# Fitting a nanobody to a bacterial antidote protein

A phenylalanine near the end of a helix, flanked by a glutamate and a second phenylalanine, marks this site on the plasmid maintenance system antidote protein of *Syntrophus aciditrophicus*. The binder is a nanobody, whose three variable loops are CDR1, CDR2 and CDR3. Every structure and binding effect here is predicted by computer rather than measured in a laboratory.

Target sequence: MNQEVDMKDQSLTLTSPGKILYEKYMLPNGLSVSDLARNIDVSPEKINGIIDDRRAISADIALRLGEFFDVSPRMWLELQLDYSITKCSLNSPELSPASMEAVA

Starting nanobody: QVQLVESGGGLVQPRGSLRLSCAASGFTLSDYLVSWYRQAPGKEREMVSTIMRRGGRTNYSDSVKGRFTISRDNAKNTVYLHMNSLKPEDTAVYYCNALRGNLSPWGQGTQVTVSS

Computed backbone of the complex, before any changes:
């Protein structure tokens, strides 16, 4: 019996920073990947990687997104930080913060 | 209340010029990144030009670079698209969009037709 259903239910509430970028910032403004990439001077491959959750948002990208959208670069980095820790915990339960805190 | 209104579209001969205006009411347009998009019949909408907040850095798609110039007049709360050397493939409905955060007003569009 696999617990995949429980993992999928938890994963369904977990929203990547790239999904937030795409759905909350790009789509409402009619921005394609190529439009955004050109305007913030990065390759479209980096933007696709972030949207597809294959690439983390770096500080450099956070600064460029912050300028373009007039939001704090910190917002992007905090979204990425929280997401990365949570995703790692779900994929490696022995490393989860709850598992580590229980040992203490 | 919060509105963007495009104007200045029309019929023009090839190699002619036209100036589009995007005037804002109900908010201060200089706080926004402003973009011009266009949509030709049977094509997807495309971004053609962008001007950053407060009259900052500009950007152009390859298809219009060197022919179009975007500019901002903060005193008139208006952004302009100066289109020169117009070609039949520039025929489209042109829209402006004002962006700040994840909120953006859109205009209703203005038709530009370049005779073939």
């Amino acid at each position: 019996m696999n617990q995949e259903v429980d993992m999928k239910d938890q994963s369904l509430t977990l929203t990547s920073p790239g999904k937030i970028l795409y759905e909350k910032y790009m789509l409402p403004n009619g921005l394609s990947v190529s439009d955004l990439a050109r305007n913030i001077d990065v390759s479209p491959e980096k933007i696709n990687g972030i949207i597809d959750d294959r690439r983390a948002i770096s500080a450099d990208i956070a600064l460029r997104l912050g300028e373009f959208f007039d939001v704090s670069p910190r917002m992007w980095l905090e979204l990425q930080l929280d997401y990365s820790i949570t995703k790692c915990s779900l994929n490696s339960p022995e490393l989860s913060p709850a598992s580590m805190e229980a040992v203490a | 209340q919060v509105q963007l209104v495009e104007s200045g579209g029309g019929l023009v001969q090839p190699r002619g010029s036209l100036r589009l205006s995007c005037a804002a009411s109900g908010f201060t347009l200089s706080d926004y990144l402003v973009s011009w998009y266009r949509q030709a019949p049977g094509k997807e909408r495309e971004m053609v030009s962008t001007i950053m907040r407060r009259g900052g850095r500009t950007n152009y798609s390859d298809s219009v670079k060197g022919r179009f110039t975007i500019s901002r007049d903060n005193a008139k709360n208006t952004v302009y698209l100066h289109m020169n050397s117009l070609k039949p493939e520039d025929t489209a409905v042109y829209y402006c969009n004002a962006l700040r955060g994840n909120l953006s007003p859109w205009g209703q569009g203005t038709q530009v037709t370049v005779s073939s």

Residues are numbered sequentially along each chain, not by an antibody scheme. Each round edits the template, meaning the best design so far, and is compared with it.

## Round 1

Do R53F, N97W and G101H leave the nanobody binding better or worse than the template? Far worse, by prediction, with no reliable pose.

In the template, R53 of CDR2 forms a salt bridge with target D70 and hydrogen-bonds to the backbone of target E67 and F68. Phenylalanine can do neither. However, the two CDR3 edits also add bulk near target N29 and F69, so no single edit can be blamed.

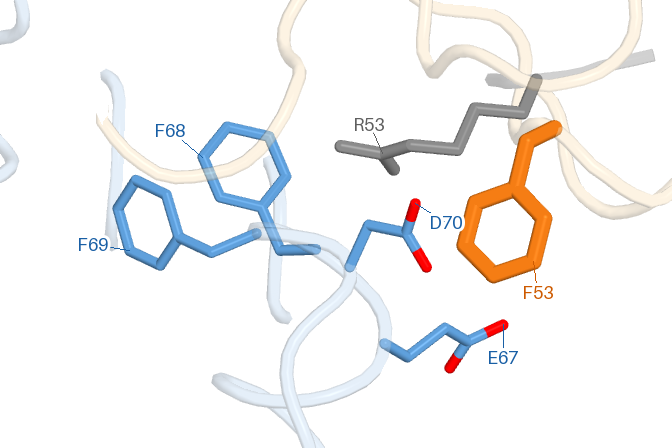
R53F beside target E67, F68, F69 and D70, with the old side chain gray, the new one orange and target residues blue. Only one of the repeated predictions is pictured each time, with dashes for its possible hydrogen bonds; the text goes by what most predictions agree on, which may be fewer bonds.

## Round 2

What do L33Y, N97H and S104V do to complex formation? It is predicted to be heavily disfavoured.

L33 of CDR1 rests against target F68, while in CDR3, N97 grazes target N29 and S104 hydrogen-bonds to it. Valine cannot make that bond, and the two rings may crowd their neighbours. Without a dependable pose, these remain guesses.

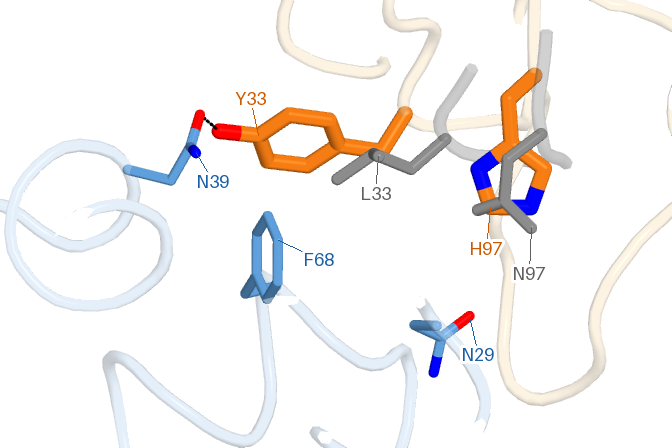
L33Y and N97H with target N29, N39 and F68.

## Round 3

Would the N59Q variant outcompete the template for the target? No, it is predicted to lose badly.

N59 of CDR2 hydrogen-bonds to target R38 and lies against target N39. Glutamine offers the same amide one carbon further out, yet the model finds no convincing placement for the nanobody. Reach seems to matter here as well as chemistry.

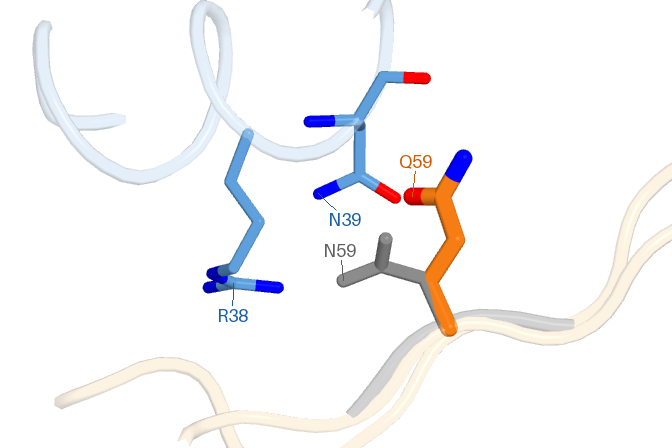
N59Q laid onto the earlier pose, beside target R38 and N39.

## Round 4

If D31E, M52S and N102T are introduced, is binding predicted to drop? Yes, steeply, and the pose becomes uncertain.

D31 of CDR1 only brushes target D70, M52 of CDR2 covers target E67 and F68, and N102 of CDR3 meets target Y25. Shrinking methionine to serine could leave a gap, but the three effects cannot be separated.

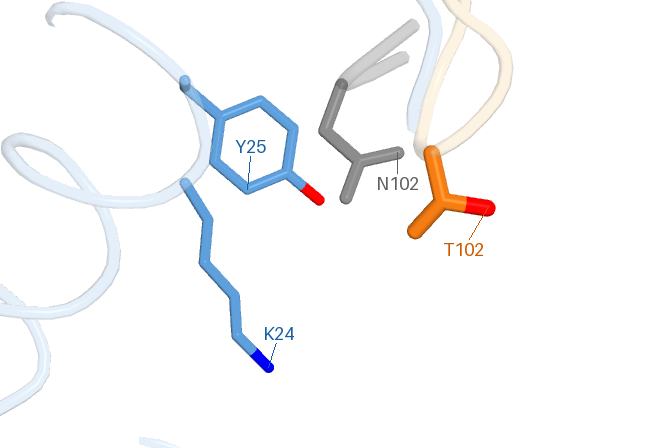
N102T near target K24 and Y25.

## Round 5

Is complex formation favoured or disfavoured by R57A? Strongly disfavoured, according to the model.

R57 of CDR2 forms a salt bridge with target E67. Alanine has neither the charge nor the length for this, and no credible pose remains, which suggests that the pairing helps anchor the loop.

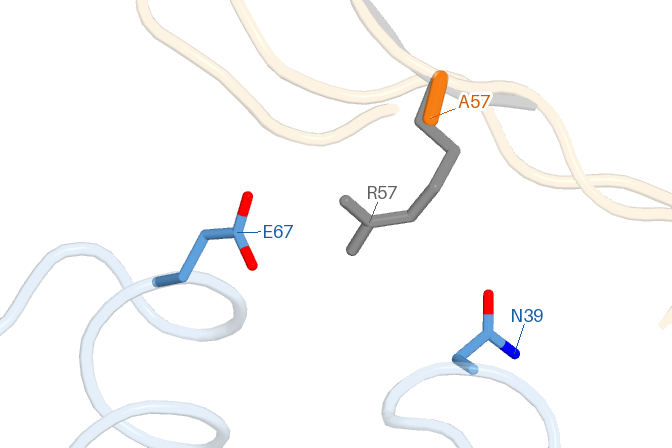
R57A laid onto the earlier pose, near target N39 and E67.

## Round 6

Does L99M bring about stronger binding? No, predicted binding roughly matches the template's.

In CDR3, leucine and methionine both nestle against target N29, F68 and F69, as suits hydrophobic side chains beside aromatic rings. The nanobody's framework M47 gains a contact with target L31, without clear benefit. The template keeps L99.

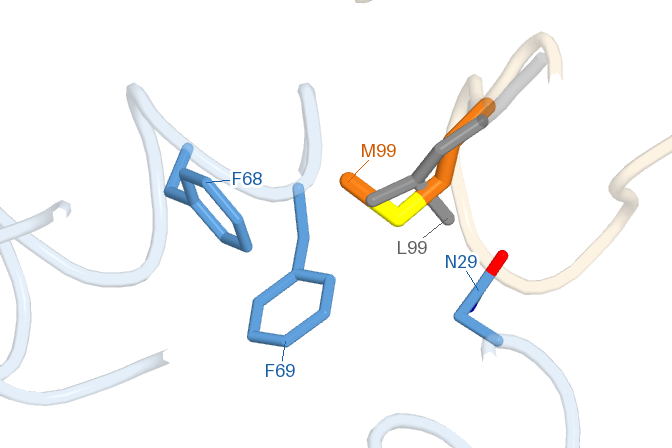
L99M among target N29, F68 and F69.

## Round 7

Does N59W leave the nanobody binding better or worse? Much worse, the model predicts, with no trustworthy pose.

Tryptophan replaces the small amide that bonds to target R38 with a large double ring. Taken with the glutamine result, this suggests little tolerance for a longer side chain beside target R38 and N39.

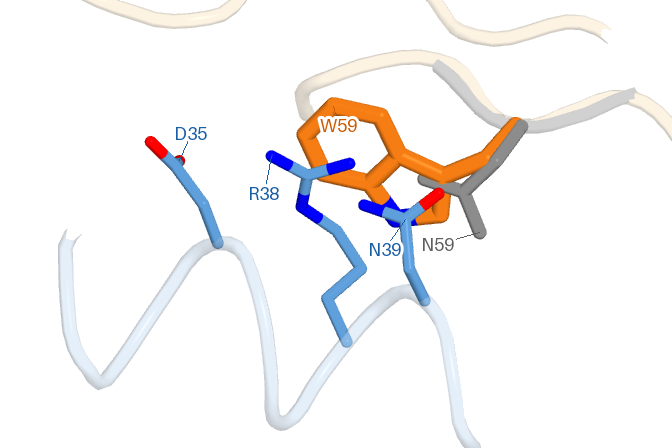
N59W laid onto the earlier pose, beside target D35, R38 and N39.

## Round 8

How do G101N, L103E and S104H, all in CDR3, affect complex formation? It is predicted to be favoured, and this variant becomes the template.

N101 keeps glycine's backbone hydrogen bond to target F69 and adds side-chain contact with target V71. H104 trades serine's hydrogen bond to target N29 for packing against target P28 and N29. Position 103 makes no lasting target contact before or after, and the nanobody's M52 slips off target F68. Broader CDR3 packing may explain the gain, though the credit belongs to the set.

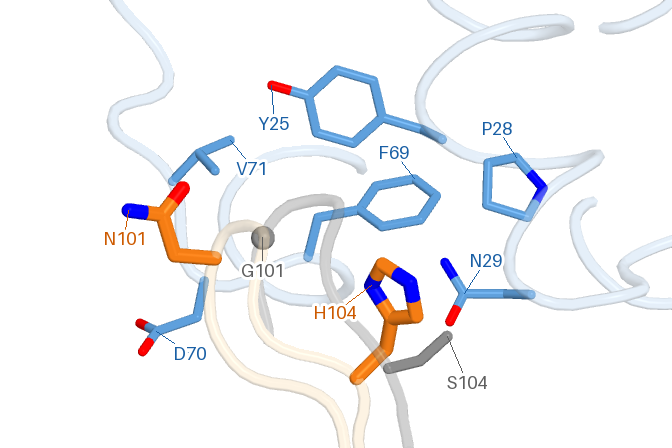
G101N and S104H with target Y25, P28, N29, F69 and V71.

## Round 9

Would the R57K variant outcompete the template? Plausibly not; in the model they are evenly matched, so R57 stays.

Lysine still forms a salt bridge, but with target D41 in place of E67. Set beside the alanine result, this suggests that a positive charge matters more than which acid it reaches.

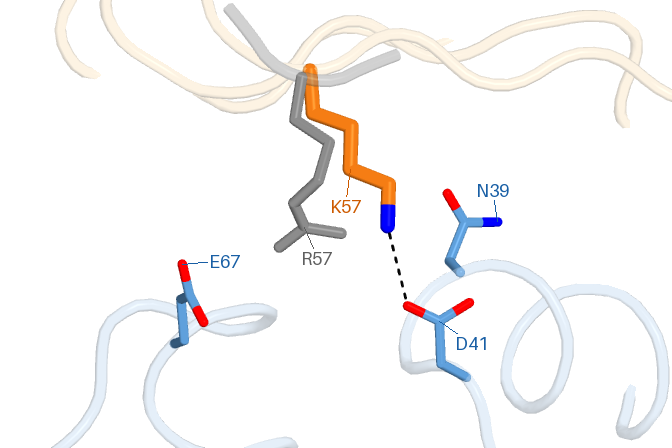
R57K with target N39, D41 and E67.

## Round 10

Suppose R53Y is introduced: is binding predicted to drop? Yes, sharply, leaving no reliable pose.

Tyrosine's hydroxyl can donate a hydrogen bond, but it is uncharged. It probably cannot stand in for an arginine that pairs with target D70 while also bonding to the backbone of target E67 and F68. This time the edit stands alone, so the loss traces to position 53.

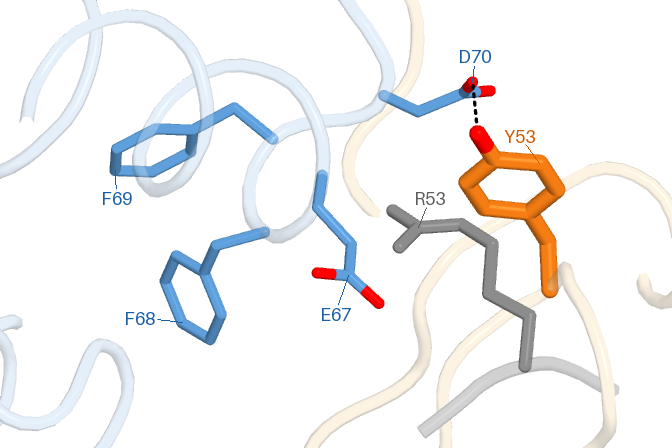
R53Y beside target E67, F68, F69 and D70.

## Round 11

Does R57L favour or disfavour complex formation? It is predicted to disfavour it greatly, and the nanobody's placement becomes doubtful.

Leucine supplies more bulk than alanine but still cannot pair with target E67. Both neutral replacements fare badly while lysine holds level, pointing again to charge.

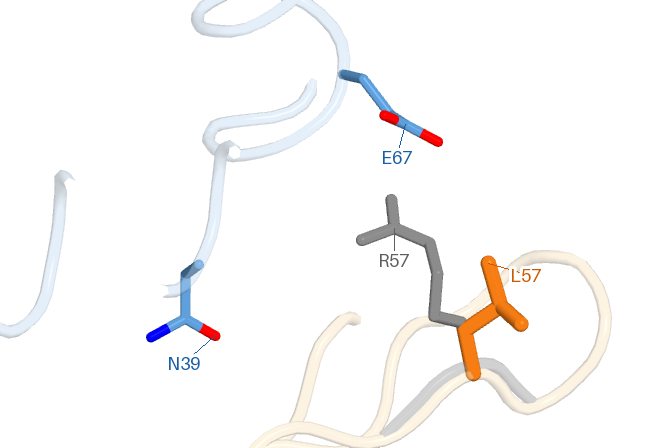
R57L laid onto the earlier pose, near target N39 and E67.

## Round 12

Does N101K give stronger binding than the template? No, the two are expected to bind about equally, and N101 stays.

Lysine preserves the backbone bond to target F69 and the contact with target V71. It also lies against target D70, though without a salt bridge. The position evidently has room for a longer side chain but gains nothing from this one.

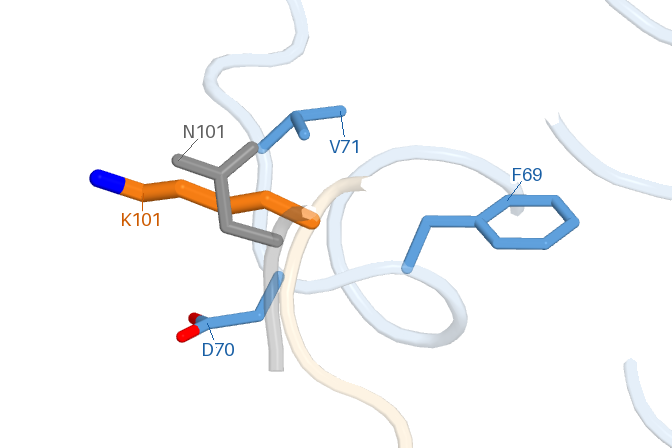
N101K beside target F69, D70 and V71.

## Round 13

Does L99M leave the present template binding better or worse? Better, by prediction, and M99 is carried forward.

Methionine touches the same target residues as leucine: N29, F68 and F69. Elsewhere, the nanobody's N101 gains a hydrogen bond to target Y25, and its framework W106 reaches target G30. The same edit was neutral in round 6, so its value seems to depend on the altered CDR3, which a flexible side chain may help to settle.

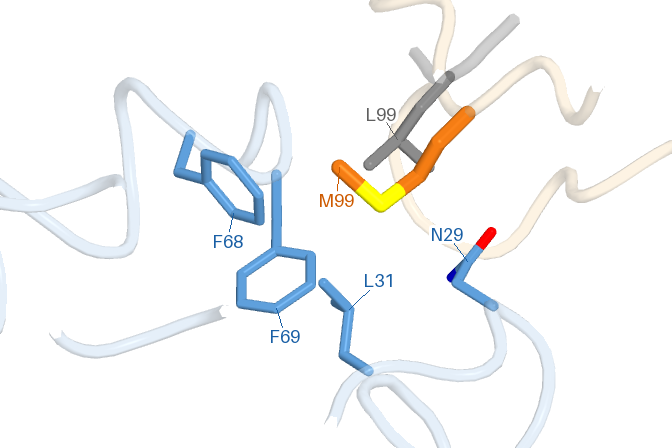
L99M among target N29, L31, F68 and F69.

## Round 14

What do M99L, N101G and H104S mean for complex formation? It is predicted to be severely disfavoured, with no dependable pose.

These edits restore three starting residues. Glycine has no side chain to bond to target Y25 or touch V71, and serine offers target P28 less surface than histidine. Only E103 now differs from the start, so that residue alone seems unable to account for the earlier gains.

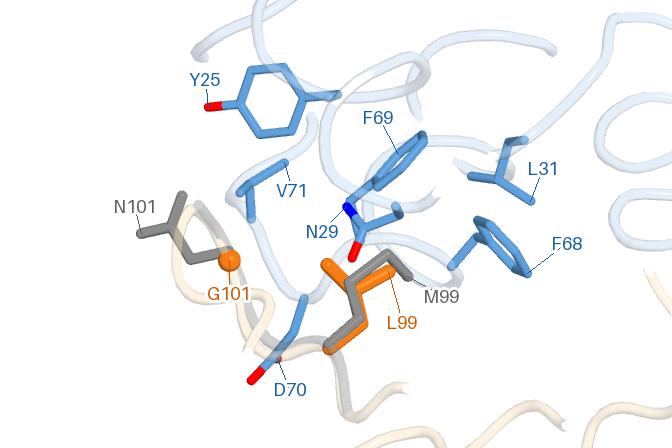
N101G and M99L laid onto the earlier pose, with target Y25, N29, F68, F69 and V71.

## Round 15

Would the N101P variant outcompete the template? No, it is expected to lose by a wide margin, and no convincing pose emerges.

Glycine, asparagine and lysine here all form a backbone hydrogen bond with target F69. Proline lacks a backbone NH and restricts the loop's shape, either of which could break that bond. It also cannot reproduce asparagine's bond to target Y25.

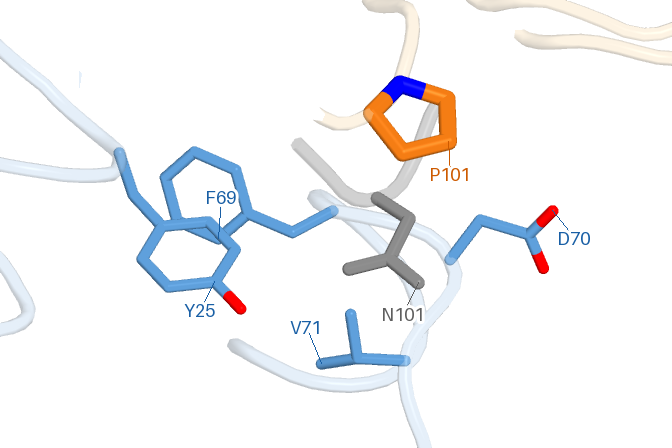
N101P laid onto the earlier pose, near target Y25, F69, D70 and V71.

## Round 16

With N102T introduced, is binding predicted to drop? No, it is predicted to rise, and T102 joins the template.

N102 by now only skims target Y25, whereas threonine sits against it. Its branched side chain carries a methyl group, which plausibly suits the aromatic ring. The same edit was part of round 4's unsuccessful trio, showing how little a group result says about each member.

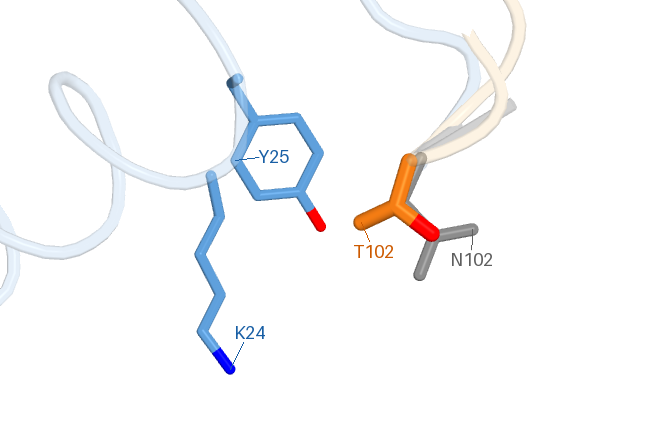
N102T beside target K24 and Y25.

## Round 17

Is complex formation favoured or disfavoured by R53E, N59Y and N101M? Heavily disfavoured in the prediction, which yields no credible pose.

Glutamate puts a negative charge where arginine paired with target D70, a likely source of repulsion. The other edits remove the amides that bond to target R38 and Y25. Any of the three could contribute.

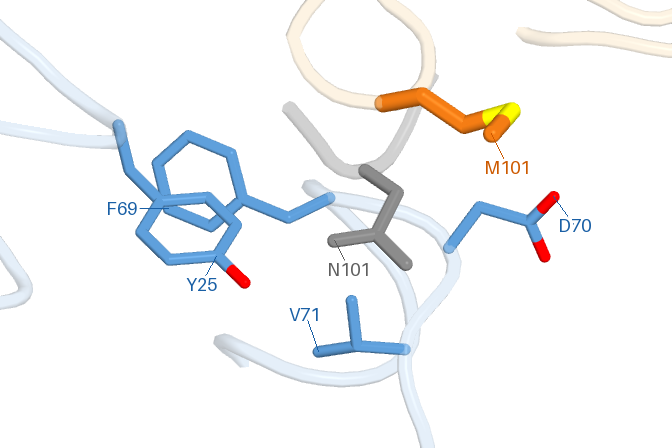
N101M laid onto the earlier pose, near target Y25, F69, D70 and V71.

## Round 18

Does H104W bring about stronger binding? No, predicted binding weakens greatly.

Histidine here rests on target P28, and tryptophan covers both P28 and N29. However, the nanobody's N97 loses a hydrogen bond to target N29, and its M99 loses contact with the same residue. The larger ring appears to gain its own contact at its neighbours' expense.

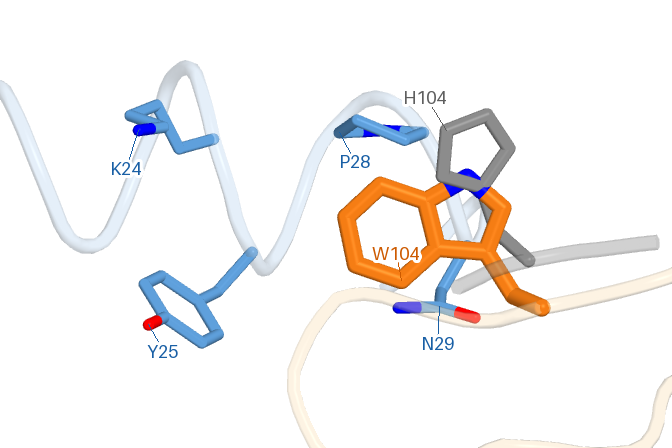
H104W with target K24, Y25, P28 and N29.

## Round 19

Does N59Y alone leave the nanobody binding better or worse? Worse, the model predicts, though less drastically than with glutamine or tryptophan.

Tyrosine still lies against target R38 and N39 but gives up the hydrogen bond to R38. A new salt bridge from the nanobody's D62 to target R38 apparently does not make up for it, so N59 stays.

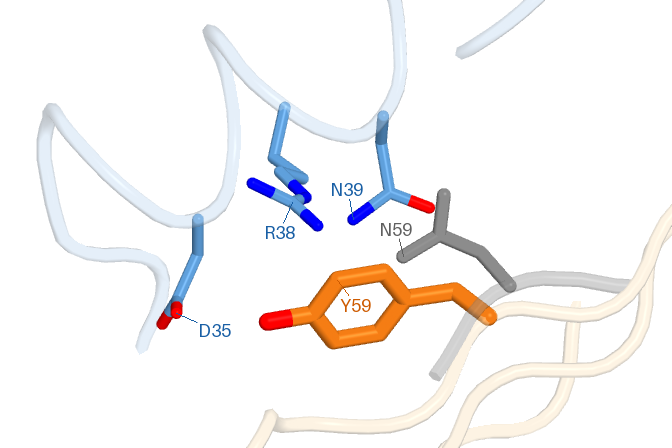
N59Y beside target D35, R38 and N39.

## What this target wants

The best design is the template from round 16, carrying L99M, G101N, N102T, L103E and S104H. It has a confidently modelled interface and is predicted to bind far better than the start.

Final nanobody: QVQLVESGGGLVQPRGSLRLSCAASGFTLSDYLVSWYRQAPGKEREMVSTIMRRGGRTNYSDSVKGRFTISRDNAKNTVYLHMNSLKPEDTAVYYCNAMRNTEHPWGQGTQVTVSS

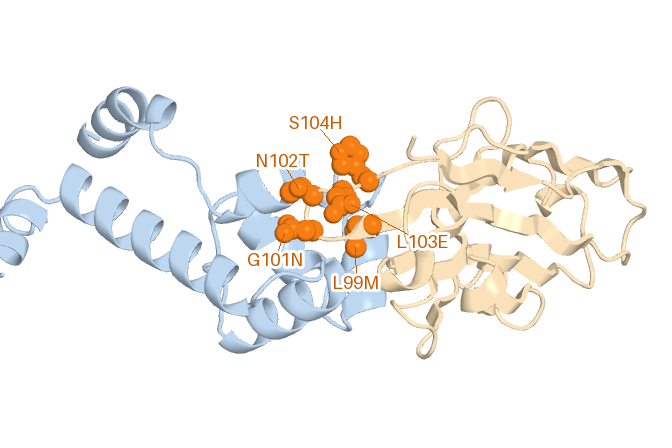
The whole final complex, with the target pale blue, the nanobody pale orange and side chains that differ from the start as orange spheres.

In CDR2, the predictions favour arginine at 53 for target D70 and the neighbouring backbone, a positive charge at 57 for target E67 or D41, and a short asparagine at 59 for target R38.

In CDR3, they favour methionine at 99 against target F68 and F69 once the rest of the loop suits it, and a residue at 101 that keeps the backbone bond to target F69, with asparagine also reaching target Y25. Threonine at 102 suits target Y25, and a modest ring such as histidine at 104 suits target P28. The nanobody's L33, Y37, M47, T50, M52, N97, R100 and W106 complete the interface, but none is tested alone.

The predictions argue against removing the positive charge at 53 or 57, enlarging 59, placing proline at 101, or crowding target N29 with tryptophan at 104.